# A minibinder against a DUF1653 domain protein from Faecalibaculum rodentium

The surface covered by this binder comprised the target's N-terminal tail, the strand that follows it, and a neighbouring patch of loop, strand and helix. The target was a DUF1653 domain-containing protein from Faecalibaculum rodentium, possibly a single domain of it, and the minibinder was 92 residues long.

Target sequence: MSCIGFDTLHIGGQYRHFKGDVYTVIGAANDVDDMNSPLVVYMDASGILWARRLSDFMSEVDREKYPDADQDTRFKYIGERVEAV

Starting binder sequence: SELERREREFRRAYREFKKNPSKENAEKVLEKFKEVMREINRIAVRELGILIVANGPLEFPPGMDIEKVVDEYEEGLKKAIKLLRELIAANQ

Folding the sequences together gives this model.
């Protein structure tokens, strides 16, 4: 049985999906049906919320399917959201 | 500090488990582990805007060696505190 590890999330940070869209990470949530597999909650440009397993969110791009992806991870932190003035 | 208080409570629960390895005492260690993690995240979010998320067992799996799992919580706590300190230092 594996050791406990830790991942970091920038709350309110901008993350680029490898297909190009940019999302804002809102936070993490526990899944009451699987407490060992937390969820990342993130928002698209339209304001719609999405949830994905942390392990999936932090995973690498499938290079067999997408050999030319510009980033190694499915989601890449690219900085904090810039407020509109 | 609140983090130091929660850490002391965890250490007390861990010592009690080592003296009397029962499921009840193991569950107390997990409870205190979660309380320390909560305080770590209050600091990390407040100071850095970063959430530190555990990616491992947060419930005792069936058939697991309870003592081994409890020892992993103790090691995990050390890792989490070290990570917090490193993140704060890097933000200086």
């Amino acid at each position: 049985m594996s050791c406990i590890g830790f991942d970091t999330l920038h709350i309110g940070g901008q993350y680029r999906h490898f297909k190009g869209d940019v999302y804002t990470v809102i936070g993490a949530a526990n899944d009451v049906d699987d407490m060992n597999s937390p969820l990342v909650v993130y928002m698209d440009a339209s304001g719609i919320l999405w949830a994905r397993r942390l392990s999936d969110f932090m995973s690498e791009v499938d290079r067999e399917k997408y050999p030319d992806a510009d980033q190694d991870t499915r989601f890449k932190y690219i900085g904090e959201r810039v407020e509109a003035v | 500090s609140e983090l130091e208080r929660r850490e002391r409570e965890f250490r007390r629960a861990y010592r009690e488990f080592k003296k009397n390895p029962s499921k009840e005492n193991a569950e107390k260690v997990l409870e205190k582990f979660k309380e320390v993690m909560r305080e770590i995240n209050r600091i990390a979010v407040r100071e850095l805007g970063i959430l530190i998320v555990a990616n491992g067992p947060l419930e005792f799996p069936p058939g697991m060696d309870i003592e081994k799992v409890v020892d992993e919580y103790e090691e995990g706590l050390k890792k989490a505190i070290k990570l917090l300190r490193e993140l704060i230092a890097a933000n200086q």

Every structure and outcome here was computed, with predictions standing in for binding experiments. Each mutant was built on the working design, the best so far, and compared with it. All mutations were in the binder.

## E72R

Relative to the working design, E72R made the predicted interaction neither stronger nor weaker. E72, on the binder's third helix, had only grazed the target's tail from M1 to I4. Arginine rested against the target's C3 and I4, but neither this nor the reversed charge earned the mutation a place.

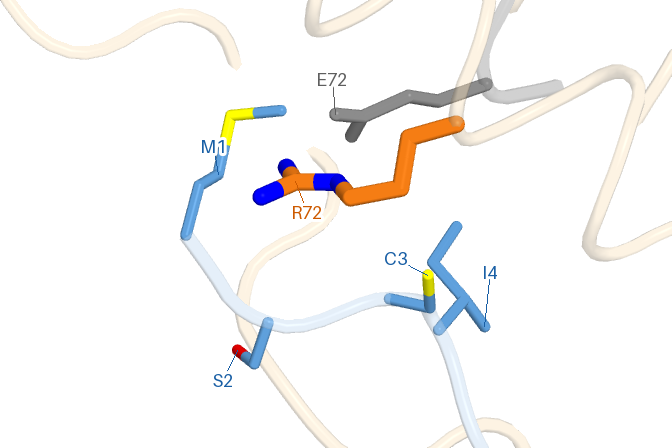
E72R beside the target's M1, S2, C3 and I4, with the old side chain gray, the new one orange and target residues blue. Only one of the repeated predictions is pictured each time, with dashes for its possible hydrogen bonds; the description keeps to bonds found in a majority of the models.

## I52L

Under I52L, the predicted affinity moved downward. I52, in the binder's strand, had leaned on the target's F6, whereas leucine only brushed it. The binder's M64 also lost the target's M1. Isoleucine branches next to the backbone, which probably suited both the strand and the fit against the ring.

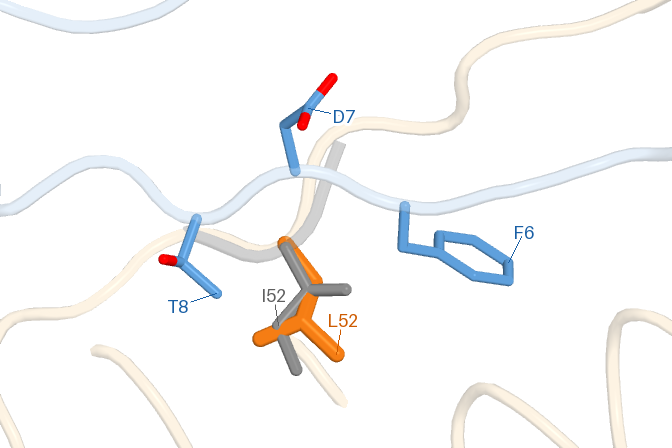
I52L with the target's F6, D7 and T8.

## I50H and V53I

With I50H and V53I, the complex was predicted to be much less stable. Both positions lay in the binder's strand, where I50 had covered the target's T8 and H10, and V53 had nestled among its L9, A28, P38 and L54. The mutant could not be placed reliably, so neither mutation could be singled out.

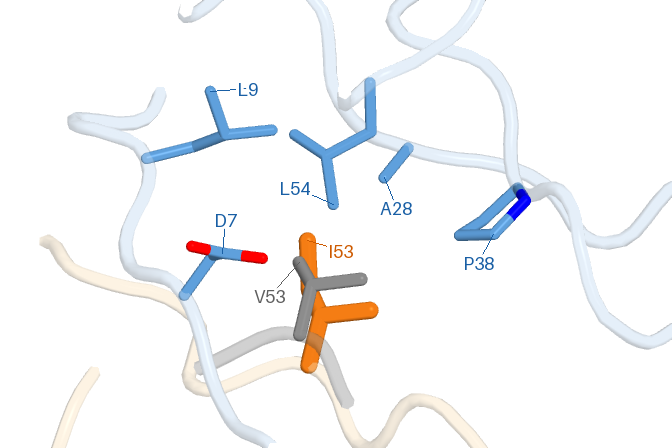
V53I with the target's D7, L9, A28, P38 and L54.

## P57F and G76I

Checked in silico, P57F with G76I looked like a major downgrade. In the loop after the binder's strand, F57 traded proline's contact with the target's I4 for packing and a backbone hydrogen bond with C3. On the third helix, I76 pressed against the target's I4, G5 and F6, where glycine had hardly reached F6. The binder's M37 and A54 both lost that ring, suggesting that the added bulk disturbed its seat.

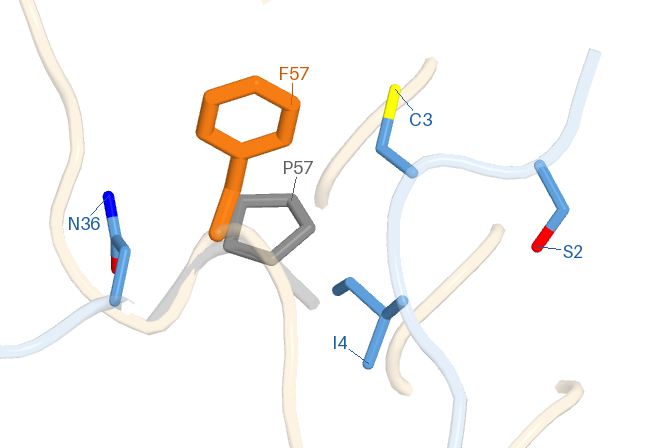
P57F with the target's S2, C3, I4 and N36.

## L51W and K79I

L51W with K79I appeared unfavorable to predicted binding. In the binder's strand, tryptophan kept the backbone hydrogen bond to the target's L9 and the contact with A28, but left I11 for L9, P38 and L54. On the third helix, I79 touched the target's F6 as lysine had. The binder's loop lost the target's M35 and N36, perhaps because the large ring shifted the fit, though either mutation could have contributed.

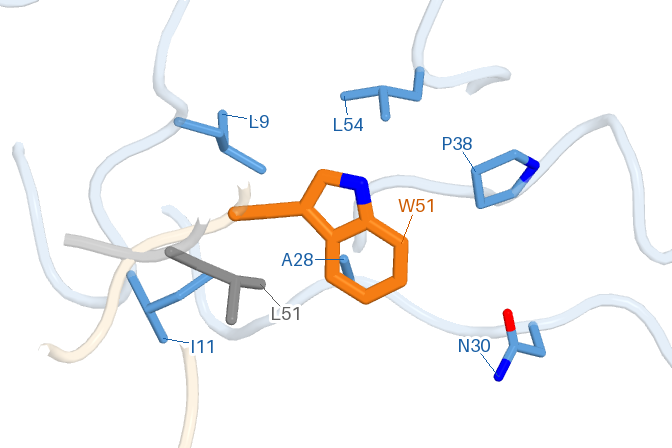
L51W with the target's L9, I11, A28, N30, P38 and L54.

## V53T

In short, V53T was predicted to be far worse. Threonine kept the strand's backbone pairing with the target's D7 and added a hydrogen bond there, but of the target's L9, A28, P38 and L54 it held only L54. The binder's loop also let go of the target's M35 and N36. Since threonine is nearly valine's shape, the likely cost was putting a hydroxyl in a nonpolar pocket.

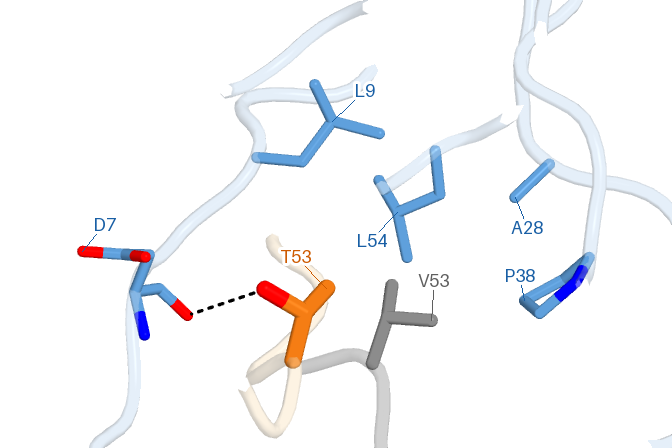
V53T with the target's D7, L9, A28, P38 and L54.

## I50F

I50F made the predicted interaction much weaker than in the working design. Isoleucine had lain across the target's T8 and H10, and with phenylalanine no dependable binding position emerged. Histidine here had also been part of a heavy loss, so a ring may fit poorly at this end of the binder's strand.

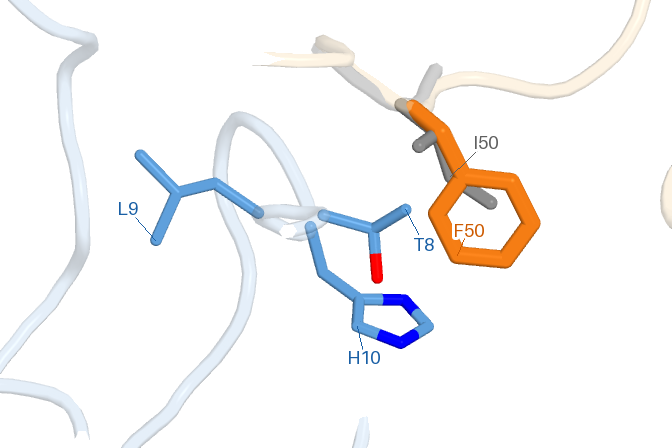
I50F with the target's T8, L9 and H10.

## L51I and K79S

Under L51I and K79S, the computed affinity fell. I51 kept leucine's backbone bond to the target's L9 and its contacts with I11 and A28, and added packing against L9. The short S79 scarcely reached the target's F6, and the binder's E59 lost the target's M35. Thinner cover over F6 was a plausible cause, though it was not tested alone.

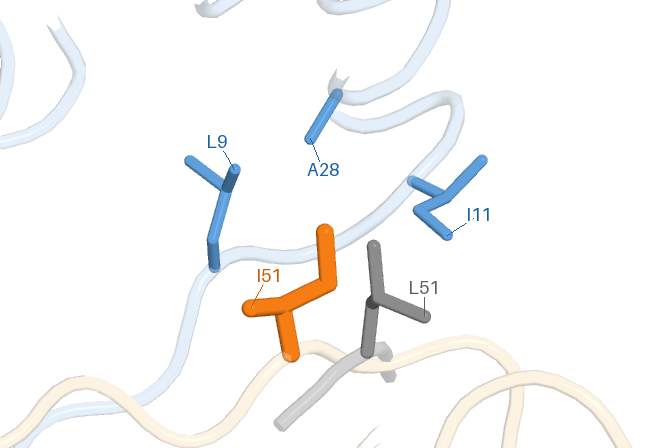
L51I with the target's L9, I11 and A28.

## E72D

With E72D, the modelled complex was about as stable as before. Aspartate settled against the target's C3, where glutamate had only skimmed the tail. As with arginine, the change of charged side chain mattered little, and the working design stayed as it was.

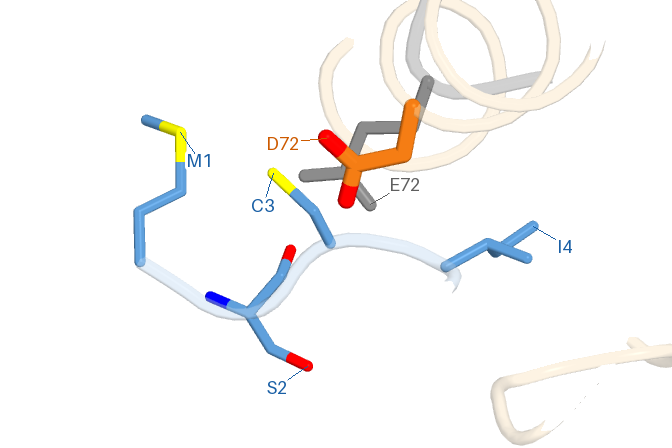
E72D with the target's M1, S2, C3 and I4.

## P57Y and L58V

In silico, P57Y with L58V looked like an upgrade. In the binder's loop, Y57 lay only loosely near the target's M1, S2, I4 and N36, where proline had rested on I4. V58 kept leucine's backbone hydrogen bond to the target's N36 and also packed against that residue, while the binder's F33 gained the target's I4. The loop may have seated better, but the credit could not be divided. Both mutations entered the working design.

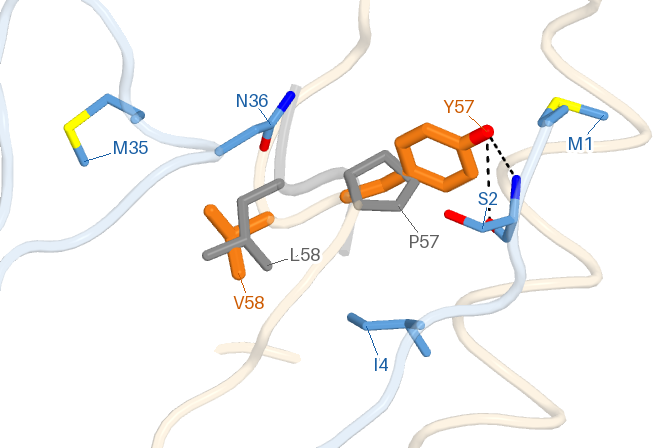
P57Y and L58V with the target's M1, S2, I4, M35 and N36.

## G49V and Y73V

G49V with Y73V seemed highly unfavorable to predicted binding. G49, just before the binder's strand, had made a backbone hydrogen bond with the target's I11, and Y73 on the third helix had lightly touched the target's I4. No trustworthy arrangement was found for the mutant. Glycine permits backbone turns that valine resists, which was one possible explanation.

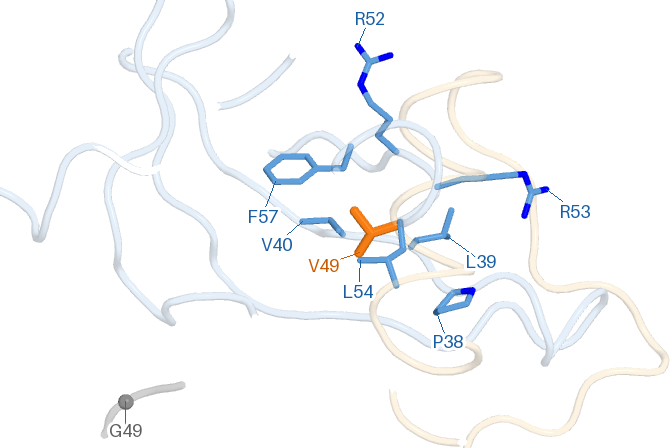
G49V laid onto the earlier design's pose, with target residues including P38, L39, V40 and L54.

## G49S and I52Q

G49S with I52Q came out far worse in prediction. The pair replaced the glycine bonded to the target's I11 and put a polar amide where isoleucine had met the target's F6. Again the placement was too uncertain to read contacts from. Both mutants lacking G49 had fared badly, but each carried a second mutation, and I52 had already proved sensitive.

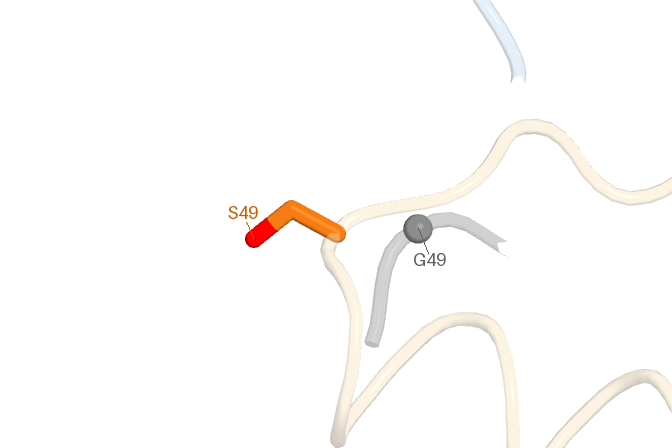
G49S laid onto the earlier design's pose, with no target residue near enough to be drawn.

## N55M

Compared with the working design, N55M greatly weakened the predicted interaction. Just past the binder's strand, N55 had hydrogen-bonded to the target's G5 backbone and to D7. Methionine kept the backbone pairing with G5 and touched the target's F6, D7 and M58, but could not supply the amide's bonds. The binder's F33 also lost the target's I4. Greasy contact was apparently a poor substitute for polar anchoring here.

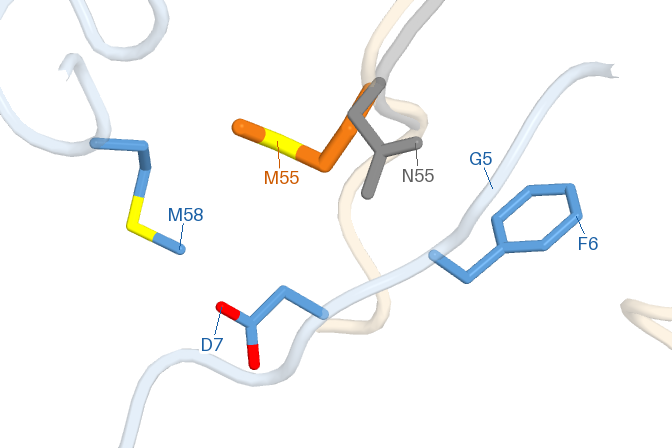
N55M with the target's G5, F6, D7 and M58, the old binder laid onto the new pose.

## V53Y

Under V53Y, the expected affinity went down. Tyrosine kept the backbone bond to the target's D7 and the contact with L54, but lost L9, A28 and P38. The binder's loop also gave up some of its hold on the target's M35 and N36. Together with V53T, this suggested a pocket that wanted something both small and nonpolar.

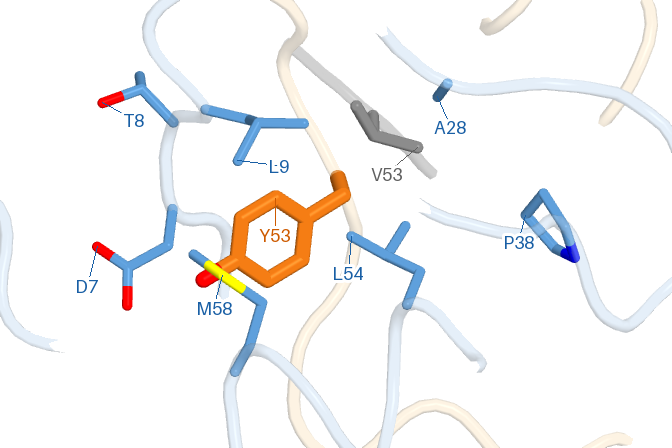
V53Y with the target's D7, L9, A28, P38 and L54.

## P61S and E72K

Once the binder acquired P61S and E72K, the modelled complex was far less stable. The loop residue P61 had just grazed the target's N36, and serine made no lasting contact. K72 touched the target's S2 instead of C3, and the binder's V53 slipped off the target's L9 and A28. Since arginine had been tolerated at 72, losing proline's rigidity was a plausible but unproven cause.

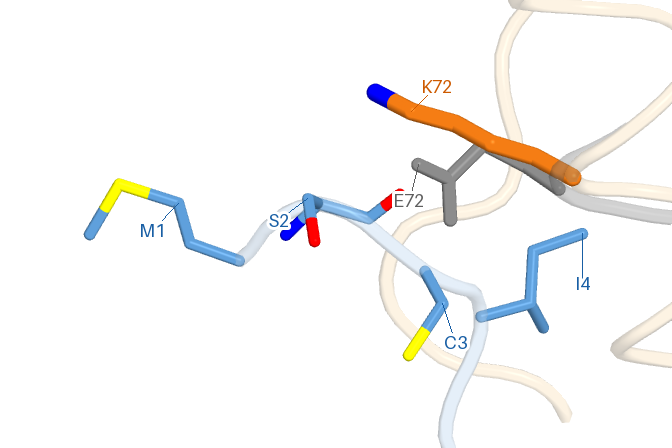
E72K with the target's M1, S2, C3 and I4.

## E72Y

Checked computationally, E72Y looked like a wash. Tyrosine extended glutamate's contact with the target's C3 to S2 and I4, and formed a backbone hydrogen bond with I4. Meanwhile the binder's V58 and E59 lost their backbone bonds to the target's N36, although other contacts with it formed. Gains and losses may have cancelled, and the mutation was not kept.

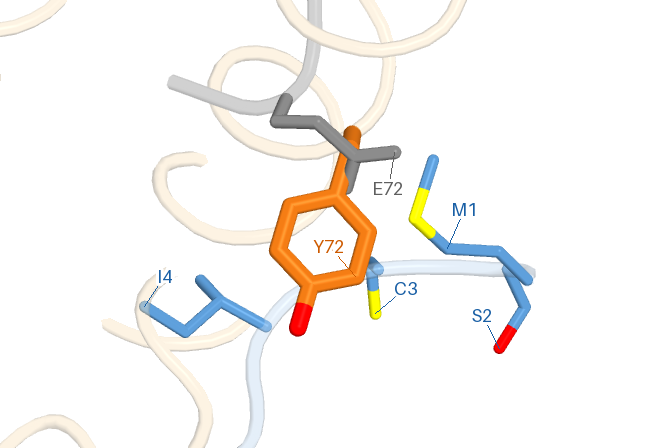
E72Y with the target's M1, S2, C3 and I4.

## N55P and Y57P

N55P with Y57P was predicted to be very unfavorable to binding, and the mutant had no reliable placement. Proline lacks both asparagine's side-chain amide and a backbone NH, so it probably disrupted the loop's bonds to the target's G5 and D7. Y57, loosely near the target's tail, reverted to the starting proline, which made position 55 the likelier culprit.

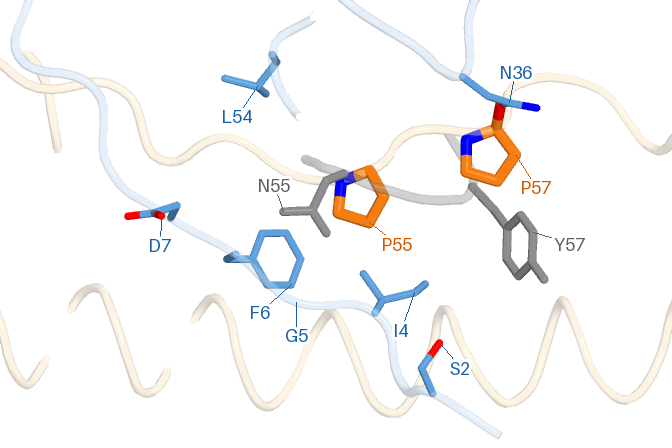
N55P and Y57P with the target's S2, I4, G5, F6, D7 and N36.

## E59M and K79R

The computed verdict on E59M with K79R was much worse. In the binder's loop, E59 had lain against the target's M35 and made a backbone hydrogen bond to N36, while methionine held no persistent contact. R79 preserved lysine's bond to the target's I4 backbone and its contact with F6. This pointed toward position 59, though the binder also lost contacts elsewhere with the target's I4 and A28.

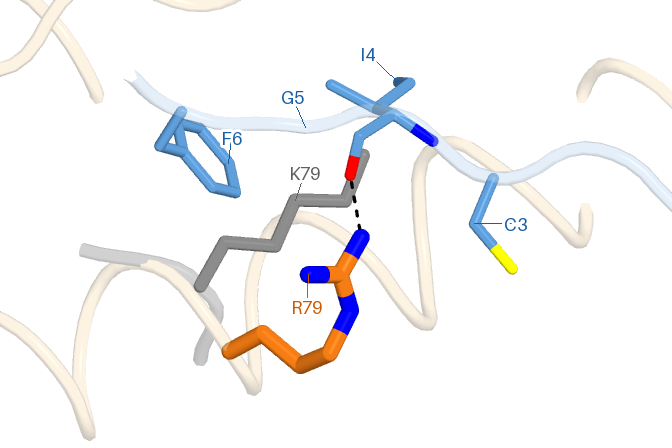
K79R with the target's C3, I4, G5 and F6.

## E72V

Relative to the working design, E72V strengthened the predicted interaction. Glutamate had rested only on the target's C3, whereas valine met M1, S2, C3 and I4. A compact nonpolar side chain probably let this largely hydrophobic tail lie close along the third helix, without the loop rearrangement seen with tyrosine. The mutation was kept.

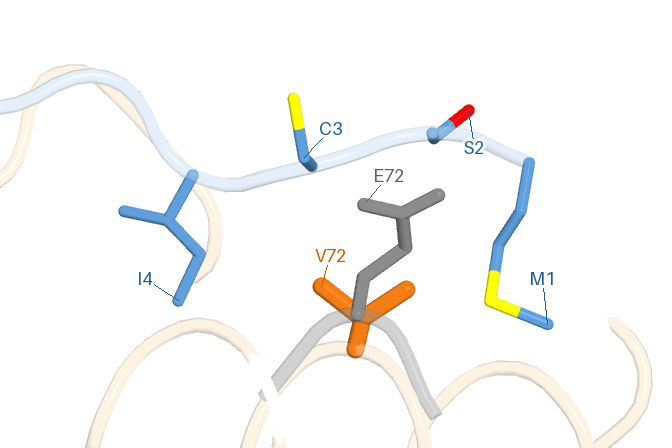
E72V with the target's M1, S2, C3 and I4.

## The final design

The best design overall carried P57Y, L58V and E72V. It was predicted to bind better than the starting design, and its interface was modelled with confidence.

Final binder sequence: SELERREREFRRAYREFKKNPSKENAEKVLEKFKEVMREINRIAVRELGILIVANGYVEFPPGMDIEKVVDVYEEGLKKAIKLLRELIAANQ

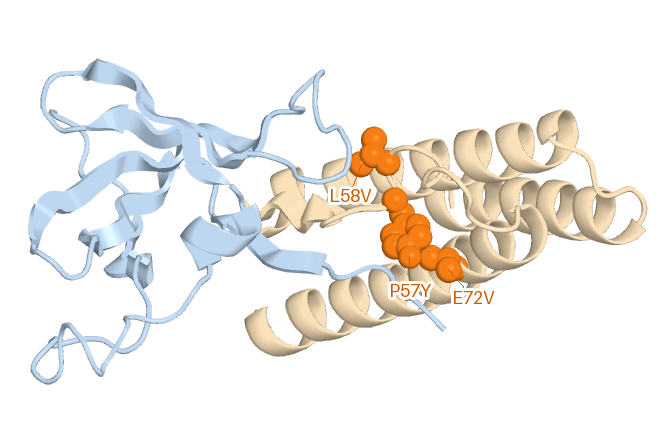
The whole final complex, with the target pale blue, the binder pale orange and side chains that differ from the start as orange spheres.

## What this target wants from a binder

The predictions favored a binder that paired its backbone with the target's G5, D7, L9 and I11, through N55, V53, L51 and G49 respectively. Along that stretch they favored modest aliphatic side chains: I50 over the target's T8 and H10, L51 against I11 and A28, I52 against F6, and V53 in the pocket by A28, P38 and L54. Position 55 did best as a polar asparagine, and glycine remained the safest choice at 49.

The target's F6 sat among the binder's M37, I52, A54, K79 and A80, and the predictions favored leaving that seat intact. They also favored the binder's Y57 and V58 as a pair, with E59, along the target's M35 and N36, and a small hydrophobic residue at 72 against the target's tail.

The changes to avoid, as modelled, were a ring at 50, leucine at 52, a hydroxyl or a large ring at 53, and methionine at 55. Added bulk at 51 or 76 and the loss of E59 or P61 were suspect, though seen only in double mutants. New contacts alone did not ensure a predicted gain, especially when they came at the expense of those around the target's F6, the A28 pocket or N36.